Interviewer: A tyrosine sits among greasy helical side chains on this target, a helix-turn-helix conjugative transposon-like domain-containing protein from Enterococcus. The binder is a nanobody, with each chain numbered sequentially.

Target: MISVWRKYEMKSLVELVILVQKDDEEAFAQIVNKFKPLLIKESCRNGSFDEDCYQECMIRLYLALKKFEIRE

Starting nanobody: EVQLVESGGGLVQPGRSLTLSCAASGFTSSSSVMGWYRQAPGKQRELVAAIIGGFKIYADSVKGRFTISRDNAKNSIYLQMNSLRPEDTALYYCARTEARPGYGPLRVWGQGTQVTVSS

The two are predicted to dock like this:
Amino acid sequence: MISVWRKYEMKSLVELVILVQKDDEEAFAQIVNKFKPLLIKESCRNGSFDEDCYQECMIRLYLALKKFEIRE
Amino acid sequence: EVQLVESGGGLVQPGRSLTLSCAASGFTSSSSVMGWYRQAPGKQRELVAAIIGGFKIYADSVKGRFTISRDNAKNSIYLQMNSLRPEDTALYYCARTEARPGYGPLRVWGQGTQVTVSS
Repeated sequence: MISVWRKYEMKSLVELVILVQKDDEEAFAQIVNKFKPLLIKESCRNGSFDEDCYQECMIRLYLALKKFEIRE
Repeated sequence: EVQLVESGGGLVQPGRSLTLSCAASGFTSSSSVMGWYRQAPGKQRELVAAIIGGFKIYADSVKGRFTISRDNAKNSIYLQMNSLRPEDTALYYCARTEARPGYGPLRVWGQGTQVTVSS
């Protein structure tokens, strides 16, 4: 069994973004898992899933998180 | 500006290994992703592997066989390719993707290094 996300111990989104900005790889994996349904939806082209598009969306998500300004 | 130089390609037999290297030079921003892509004859270029802030992603076709790594002191990334198969035959490109304010990401490509897996 590959490790599964424990639903009761998820960090807040703000905490995860802070960790991603510090290049914490586990935090990015957690954000990808939170947004997985949206990432898959955005990666469907002509009604079928496109792996290259999915991977591109993950790259774009990371770059956006690095530039994100966190406010209280 | 940013230049990417790949090396390490060649002709190898199925089941063998190769290590590709990509050295980056020139001005770079801190908000970037580096990765390996490949293009086989008659096919579209596809992502093979990328390092995203320490997090590594791989195409399903190479998981368990290829490993991407980074050496920040040398400003370089590597692709260790094990258990090579004829379908891995392709021109392999290093790429650097960076954010641009107000625009989509900008991607810079190397010239590519040929990997041929044949009996």

How do they meet?

Designer: All structures and binding effects here are computed, not measured. That tyrosine, the target's Tyr62, forms a hydrophobic patch with Phe28, Met58, Ile59 and Leu63. The binder covers it with Val33 from CDR1, Ile52, Phe55 and Ile57 from CDR2, and Thr97 and Pro105 from CDR3.

Interviewer: Tell me whether S31D/F55Y affects binding.

Designer: It seems to: predicted binding improves. The binder's Ser31 only grazes the target, whereas Asp31 packs against the target's Lys66 and forms a salt bridge with it. Tyr55 keeps the phenylalanine's contacts with target Phe28, Ala29 and Met58. The charge pair is a plausible cause, but neither mutation is tested alone. Both carry forward.

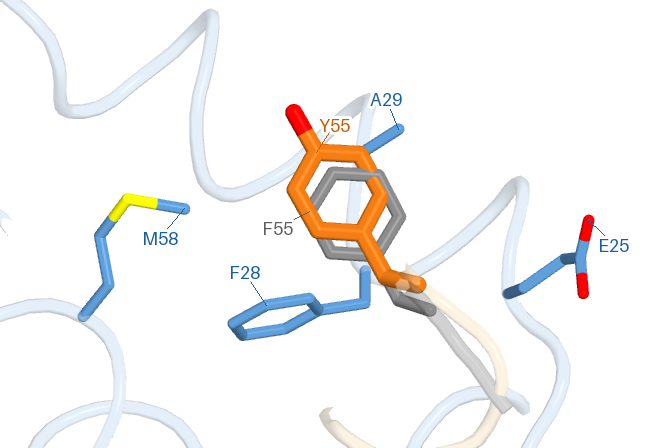
F55Y, with the old side chain gray, the new one orange, and target residues including Phe28, Ala29 and Met58 blue. Dashes in these pictures mark polar contacts in a single prediction; some don't hold up in repeat predictions, and the text doesn't count them.

Interviewer: What is the impact of G54K/T97F?

Designer: Predicted binding strength falls sharply. Beforehand, the binder's Gly54 lies near target Glu25, and its Thr97 rests on target Ile59. The variant cannot be placed reliably, so contacts cannot tell us which mutation is responsible.

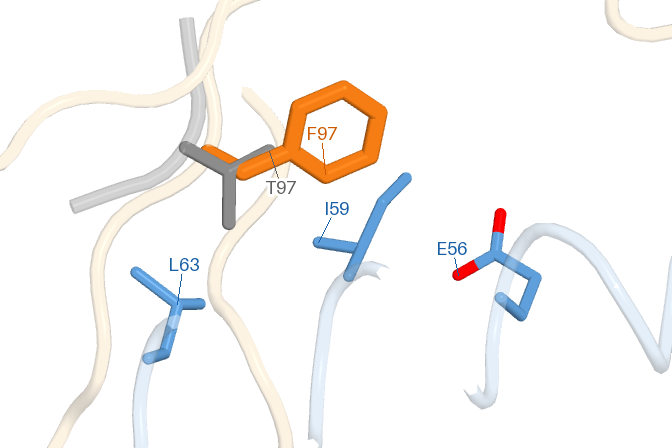
T97F with target Glu56, Ile59 and Leu63.

Interviewer: Does T97W alone weaken or strengthen the grip?

Designer: It weakens the modelled grip. Tryptophan keeps the contact with target Ile59 and adds a hydrogen bond to Glu56. Accommodating its bulk may cost more than that bond returns, and the binder keeps Thr97.

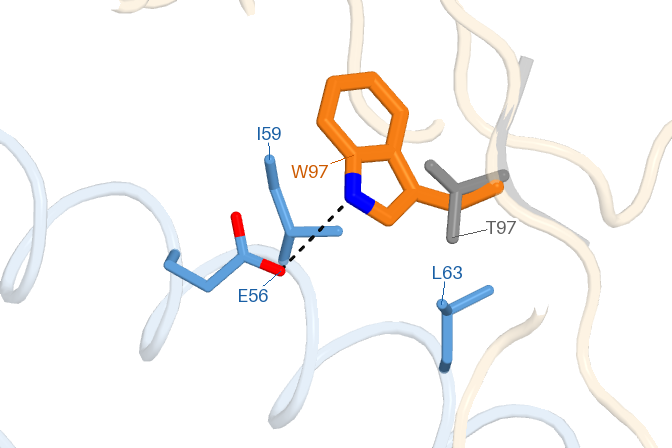
T97W with target Glu56, Ile59 and Leu63.

Interviewer: Does I52Y affect binding?

Designer: It seems to: predicted binding weakens greatly. The binder's Ile52 nestles among target Phe28, Met58, Ile59 and Tyr62, and with tyrosine there is no dependable pose. A large ring with a polar tip probably fits poorly in that nonpolar space.

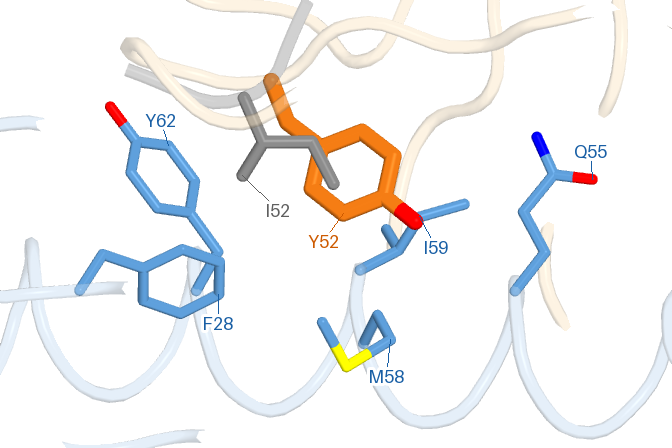
I52Y with target Phe28, Met58, Ile59 and Tyr62.

Interviewer: Identify the impact of Y55M/A59Y.

Designer: Computed binding strength is about the same. Met55 still touches target Phe28 and Ala29 but trades Met58 for Val32. The binder's Tyr59 leans on target Glu51, which alanine hardly reaches. The effects could be small or could cancel, and neither mutation is kept.

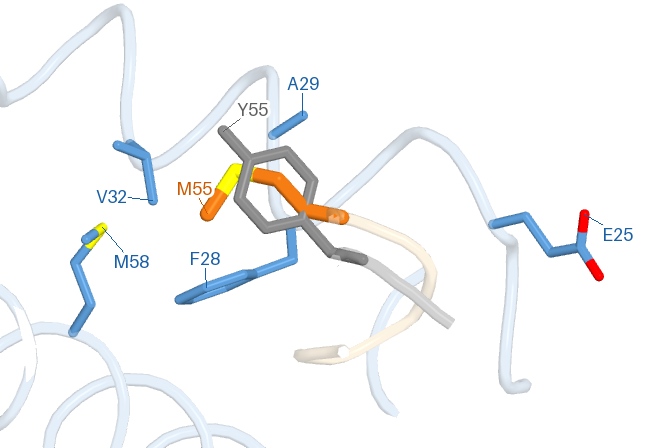
Y55M with target Phe28, Ala29, Val32 and Met58.

Interviewer: Does P105I loosen or tighten the grip?

Designer: It tightens the predicted grip. This CDR3 position moves from the target's Leu63 to its Arg60. Nearby, the binder's Arg100 gains a backbone hydrogen bond to target Lys67, and its Tyr103 settles against target Ala64. Removing proline's rigid ring may let the loop sit better. Ile105 joins the best design so far.

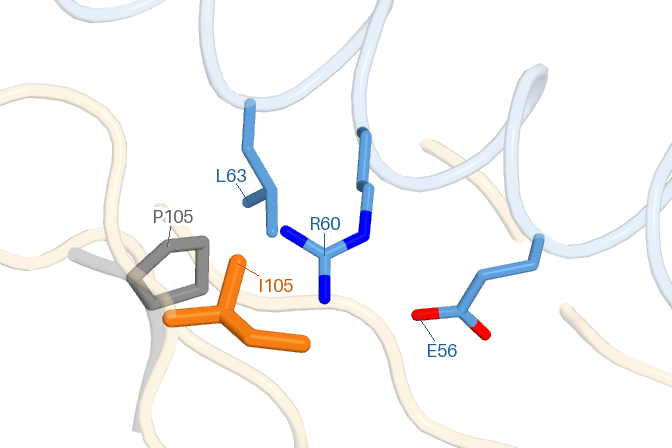
P105I with target Glu56, Arg60 and Leu63.

Interviewer: Tell me whether Y103W changes binding.

Designer: It doesn't appear to in the prediction. Tryptophan keeps tyrosine's contact with target Ala64 and also reaches Lys67. The wider contact brings no clear benefit, so Tyr103 stays.

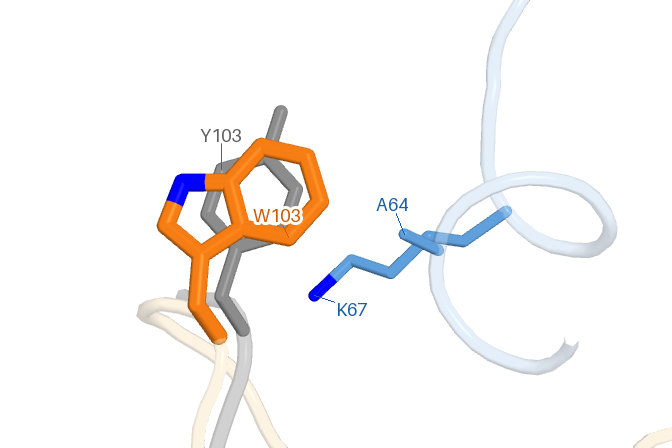
Y103W with target Ala64 and Lys67.

Interviewer: What does V33K/T97L do to binding strength?

Designer: It is predicted to drop steeply. The binder's Val33 lies against target Ile59, Tyr62 and Leu63, with Thr97 also on Ile59, and the variant has no trustworthy pose. Burying lysine's charge there is probably costly, though the leucine may contribute.

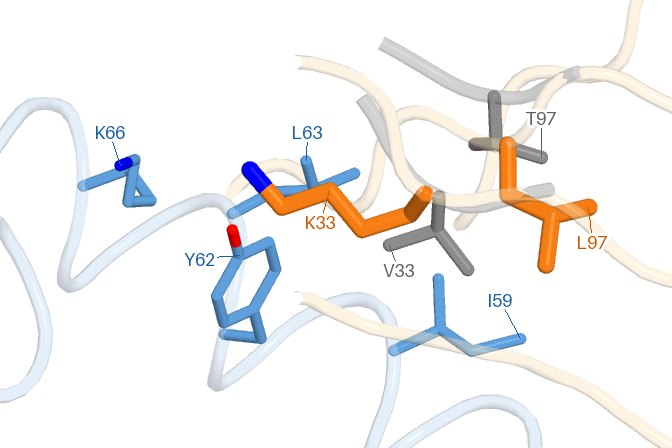
V33K/T97L laid onto the earlier design's pose, with target Ile59, Tyr62, Leu63 and Lys66.

Interviewer: Does G102S weaken or strengthen the grip?

Designer: Neither, the modelled grip is essentially unchanged. Glycine and serine both just brush target Lys67. The binder's Pro101 gains a backbone hydrogen bond to that lysine while its Tyr103 leaves target Ala64, perhaps an even trade. Gly102 stays.

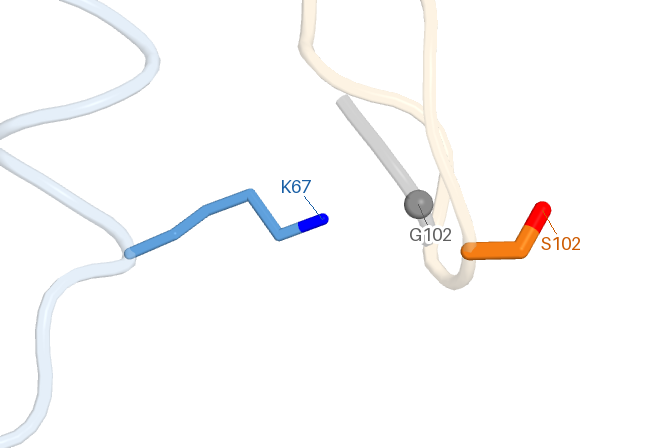
G102S with target Lys67.

Interviewer: Does T97Y affect binding?

Designer: It seems to: computed binding is far weaker. Tyrosine keeps target Ile59, and both packs against and hydrogen-bonds to Glu56. The binder's Ile105 gains target Leu63, but Arg100 loses its bond to target Lys67, and Tyr103 its contact with target Ala64. A ring here may displace CDR3, although size alone doesn't explain why the larger tryptophan costs less in the earlier design.

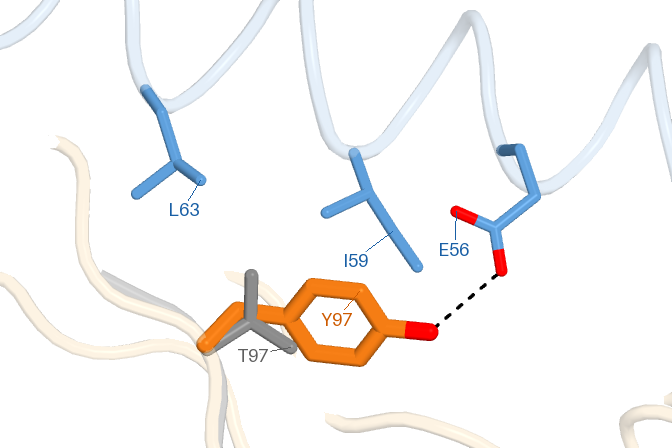
T97Y with target Glu56, Ile59 and Leu63.

Interviewer: Identify the impact of G54K by itself.

Designer: Predicted binding strength is about the same. Lysine only skims target Asp23 and Glu25, forming no salt bridge. The binder's Leu47 gains a backbone hydrogen bond to target Asp52, while Tyr103 loses target Ala64. Gly54 stays, and T97F becomes the likelier cause of the G54K/T97F loss, though the background differs.

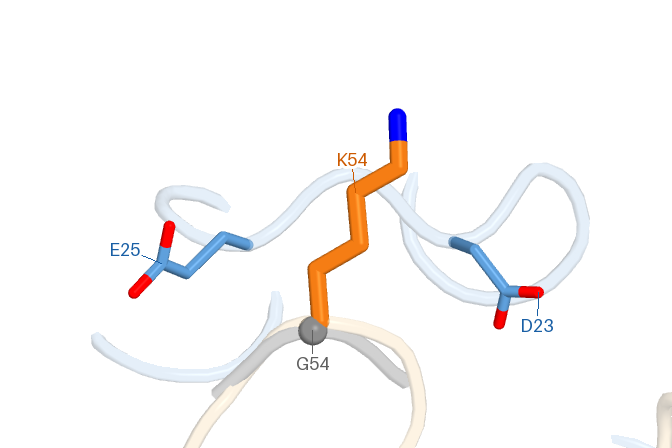
G54K with target Asp23 and Glu25.

Interviewer: Does I52L weaken or strengthen the hold?

Designer: It strengthens the predicted hold. Leucine touches the same target residues, Phe28, Met58, Ile59 and Tyr62, and the binder's neighbouring Gly53 gains a backbone hydrogen bond to Tyr62. Moving the side chain's branch one carbon outward may give the backbone room to make that bond. Although the binder's Tyr103 loses target Ala64, this becomes the best design so far.

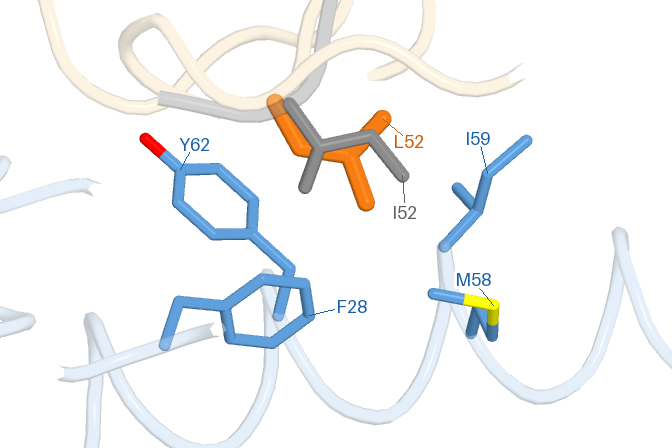
I52L with target Phe28, Met58, Ile59 and Tyr62.

Interviewer: Tell me whether L52F affects binding.

Designer: It seems to: modelled binding weakens. Phenylalanine meets the same four target residues, so the contacts don't explain the loss. A flat, rigid ring may simply fit less well than leucine.

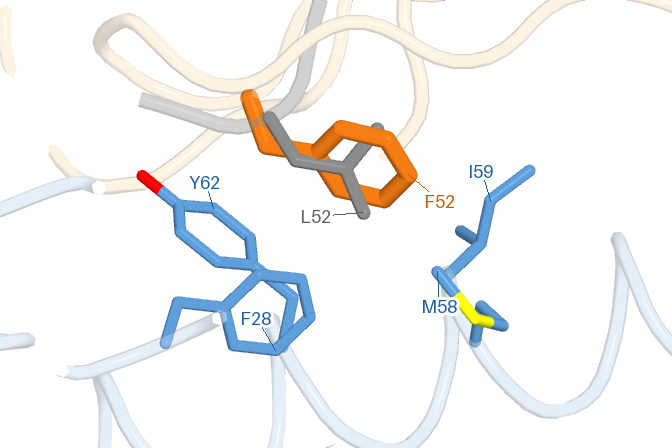
L52F with target Phe28, Met58, Ile59 and Tyr62.

Interviewer: What is the impact of E98V?

Designer: Expected binding strength is essentially unaffected. Charged or hydrophobic, this CDR3 residue scarcely reaches target Leu63, so it probably contributes little. Glu98 stays.

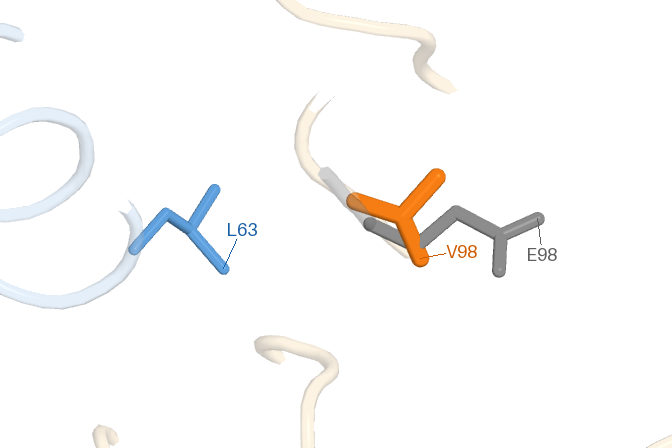
E98V with target Leu63.

Interviewer: Does R100K loosen or tighten the grip?

Designer: Neither, the computed grip is much the same. In the best design so far, Arg100 only grazes target Lys67, while Lys100 makes a backbone hydrogen bond to it. The swap preserves the positive charge, the bond brings no evident gain, and arginine remains.

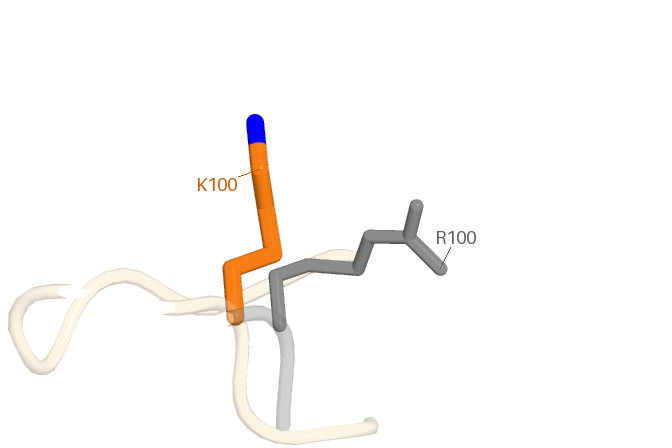
R100K, with no target residue close enough to be drawn.

Interviewer: Does A99V affect binding?

Designer: It isn't predicted to. The binder's Ala99 rests on target Lys67, and valine rests on Leu63 instead. One small contact seems to replace another, and alanine stays.

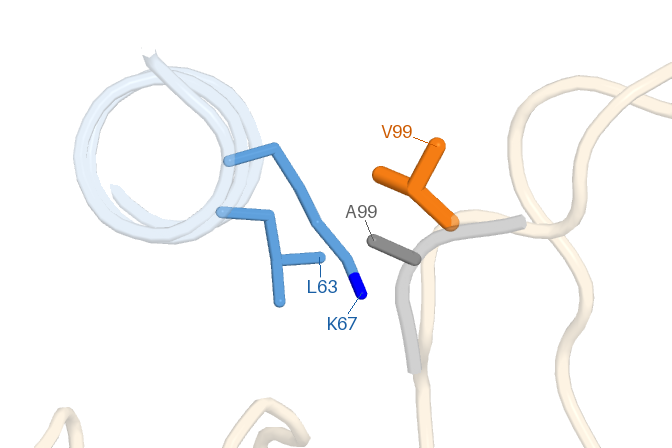
A99V with target Leu63 and Lys67.

Interviewer: Identify the impact of L52G.

Designer: Predicted binding strength decreases greatly. Leucine's packing against target Phe28, Met58, Ile59 and Tyr62 shrinks to a faint touch on Tyr62, and the binder's Tyr55 loses target Ala29. Glycine probably leaves a cavity and loosens CDR2.

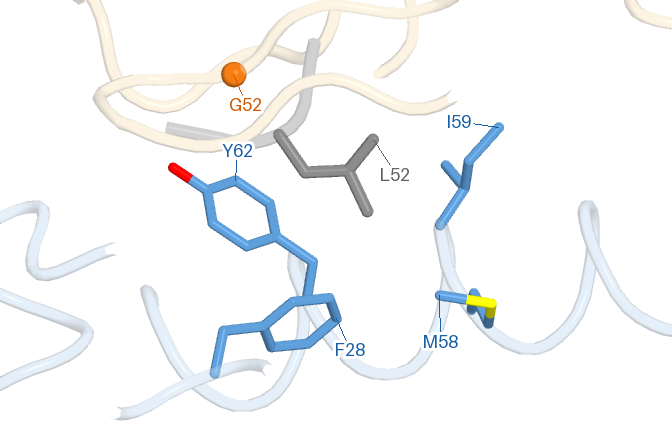
L52G with target Phe28, Met58, Ile59 and Tyr62.

Interviewer: Which design is best overall?

Designer: The one carrying S31D/I52L/F55Y/P105I. Its predicted binding is far better than the starting nanobody's, with moderate confidence in the modelled interface.

Its sequence is: EVQLVESGGGLVQPGRSLTLSCAASGFTSSDSVMGWYRQAPGKQRELVAAILGGYKIYADSVKGRFTISRDNAKNSIYLQMNSLRPEDTALYYCARTEARPGYGILRVWGQGTQVTVSS

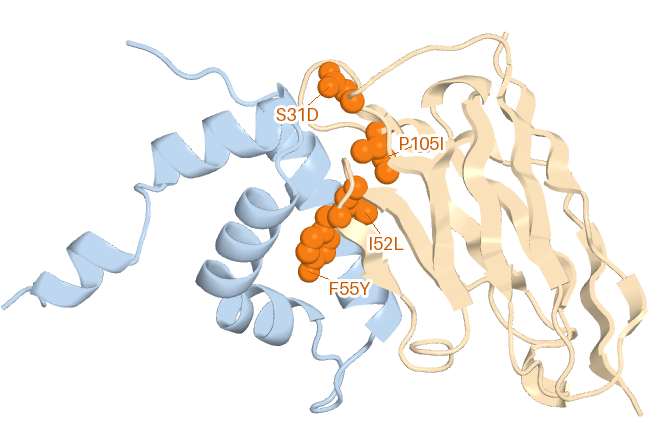
The whole final complex, with the target pale blue, the binder pale orange, and side chains that differ from the start as orange spheres.

Interviewer: What does this target want from a binder?

Designer: The predictions favor closely fitted nonpolar side chains over its hydrophobic patch. Binder position 52 does best with leucine, followed by isoleucine. Around it, the favored binder has a small hydrophobic Val33, a compact Thr97 and a broad Tyr55, though a ring may not be essential at 55. Isoleucine is preferred to proline at 105.

At the polar rim, the favored design pairs Asp31 with target Lys66 and Arg107 with target Glu56. Its Gly53, Tyr58 and Asp60 make backbone hydrogen bonds to target Tyr62, Gln55 and Glu51, respectively. The mutations tried at binder positions 54, 98, 99, 100, 102 and 103 make little difference alone.

The predictions argue against rings or glycine at 52, rings at 97 and, less certainly, a charge at 33. Where the binder meets the target's Ile59, fit appears to count for more than extra contacts.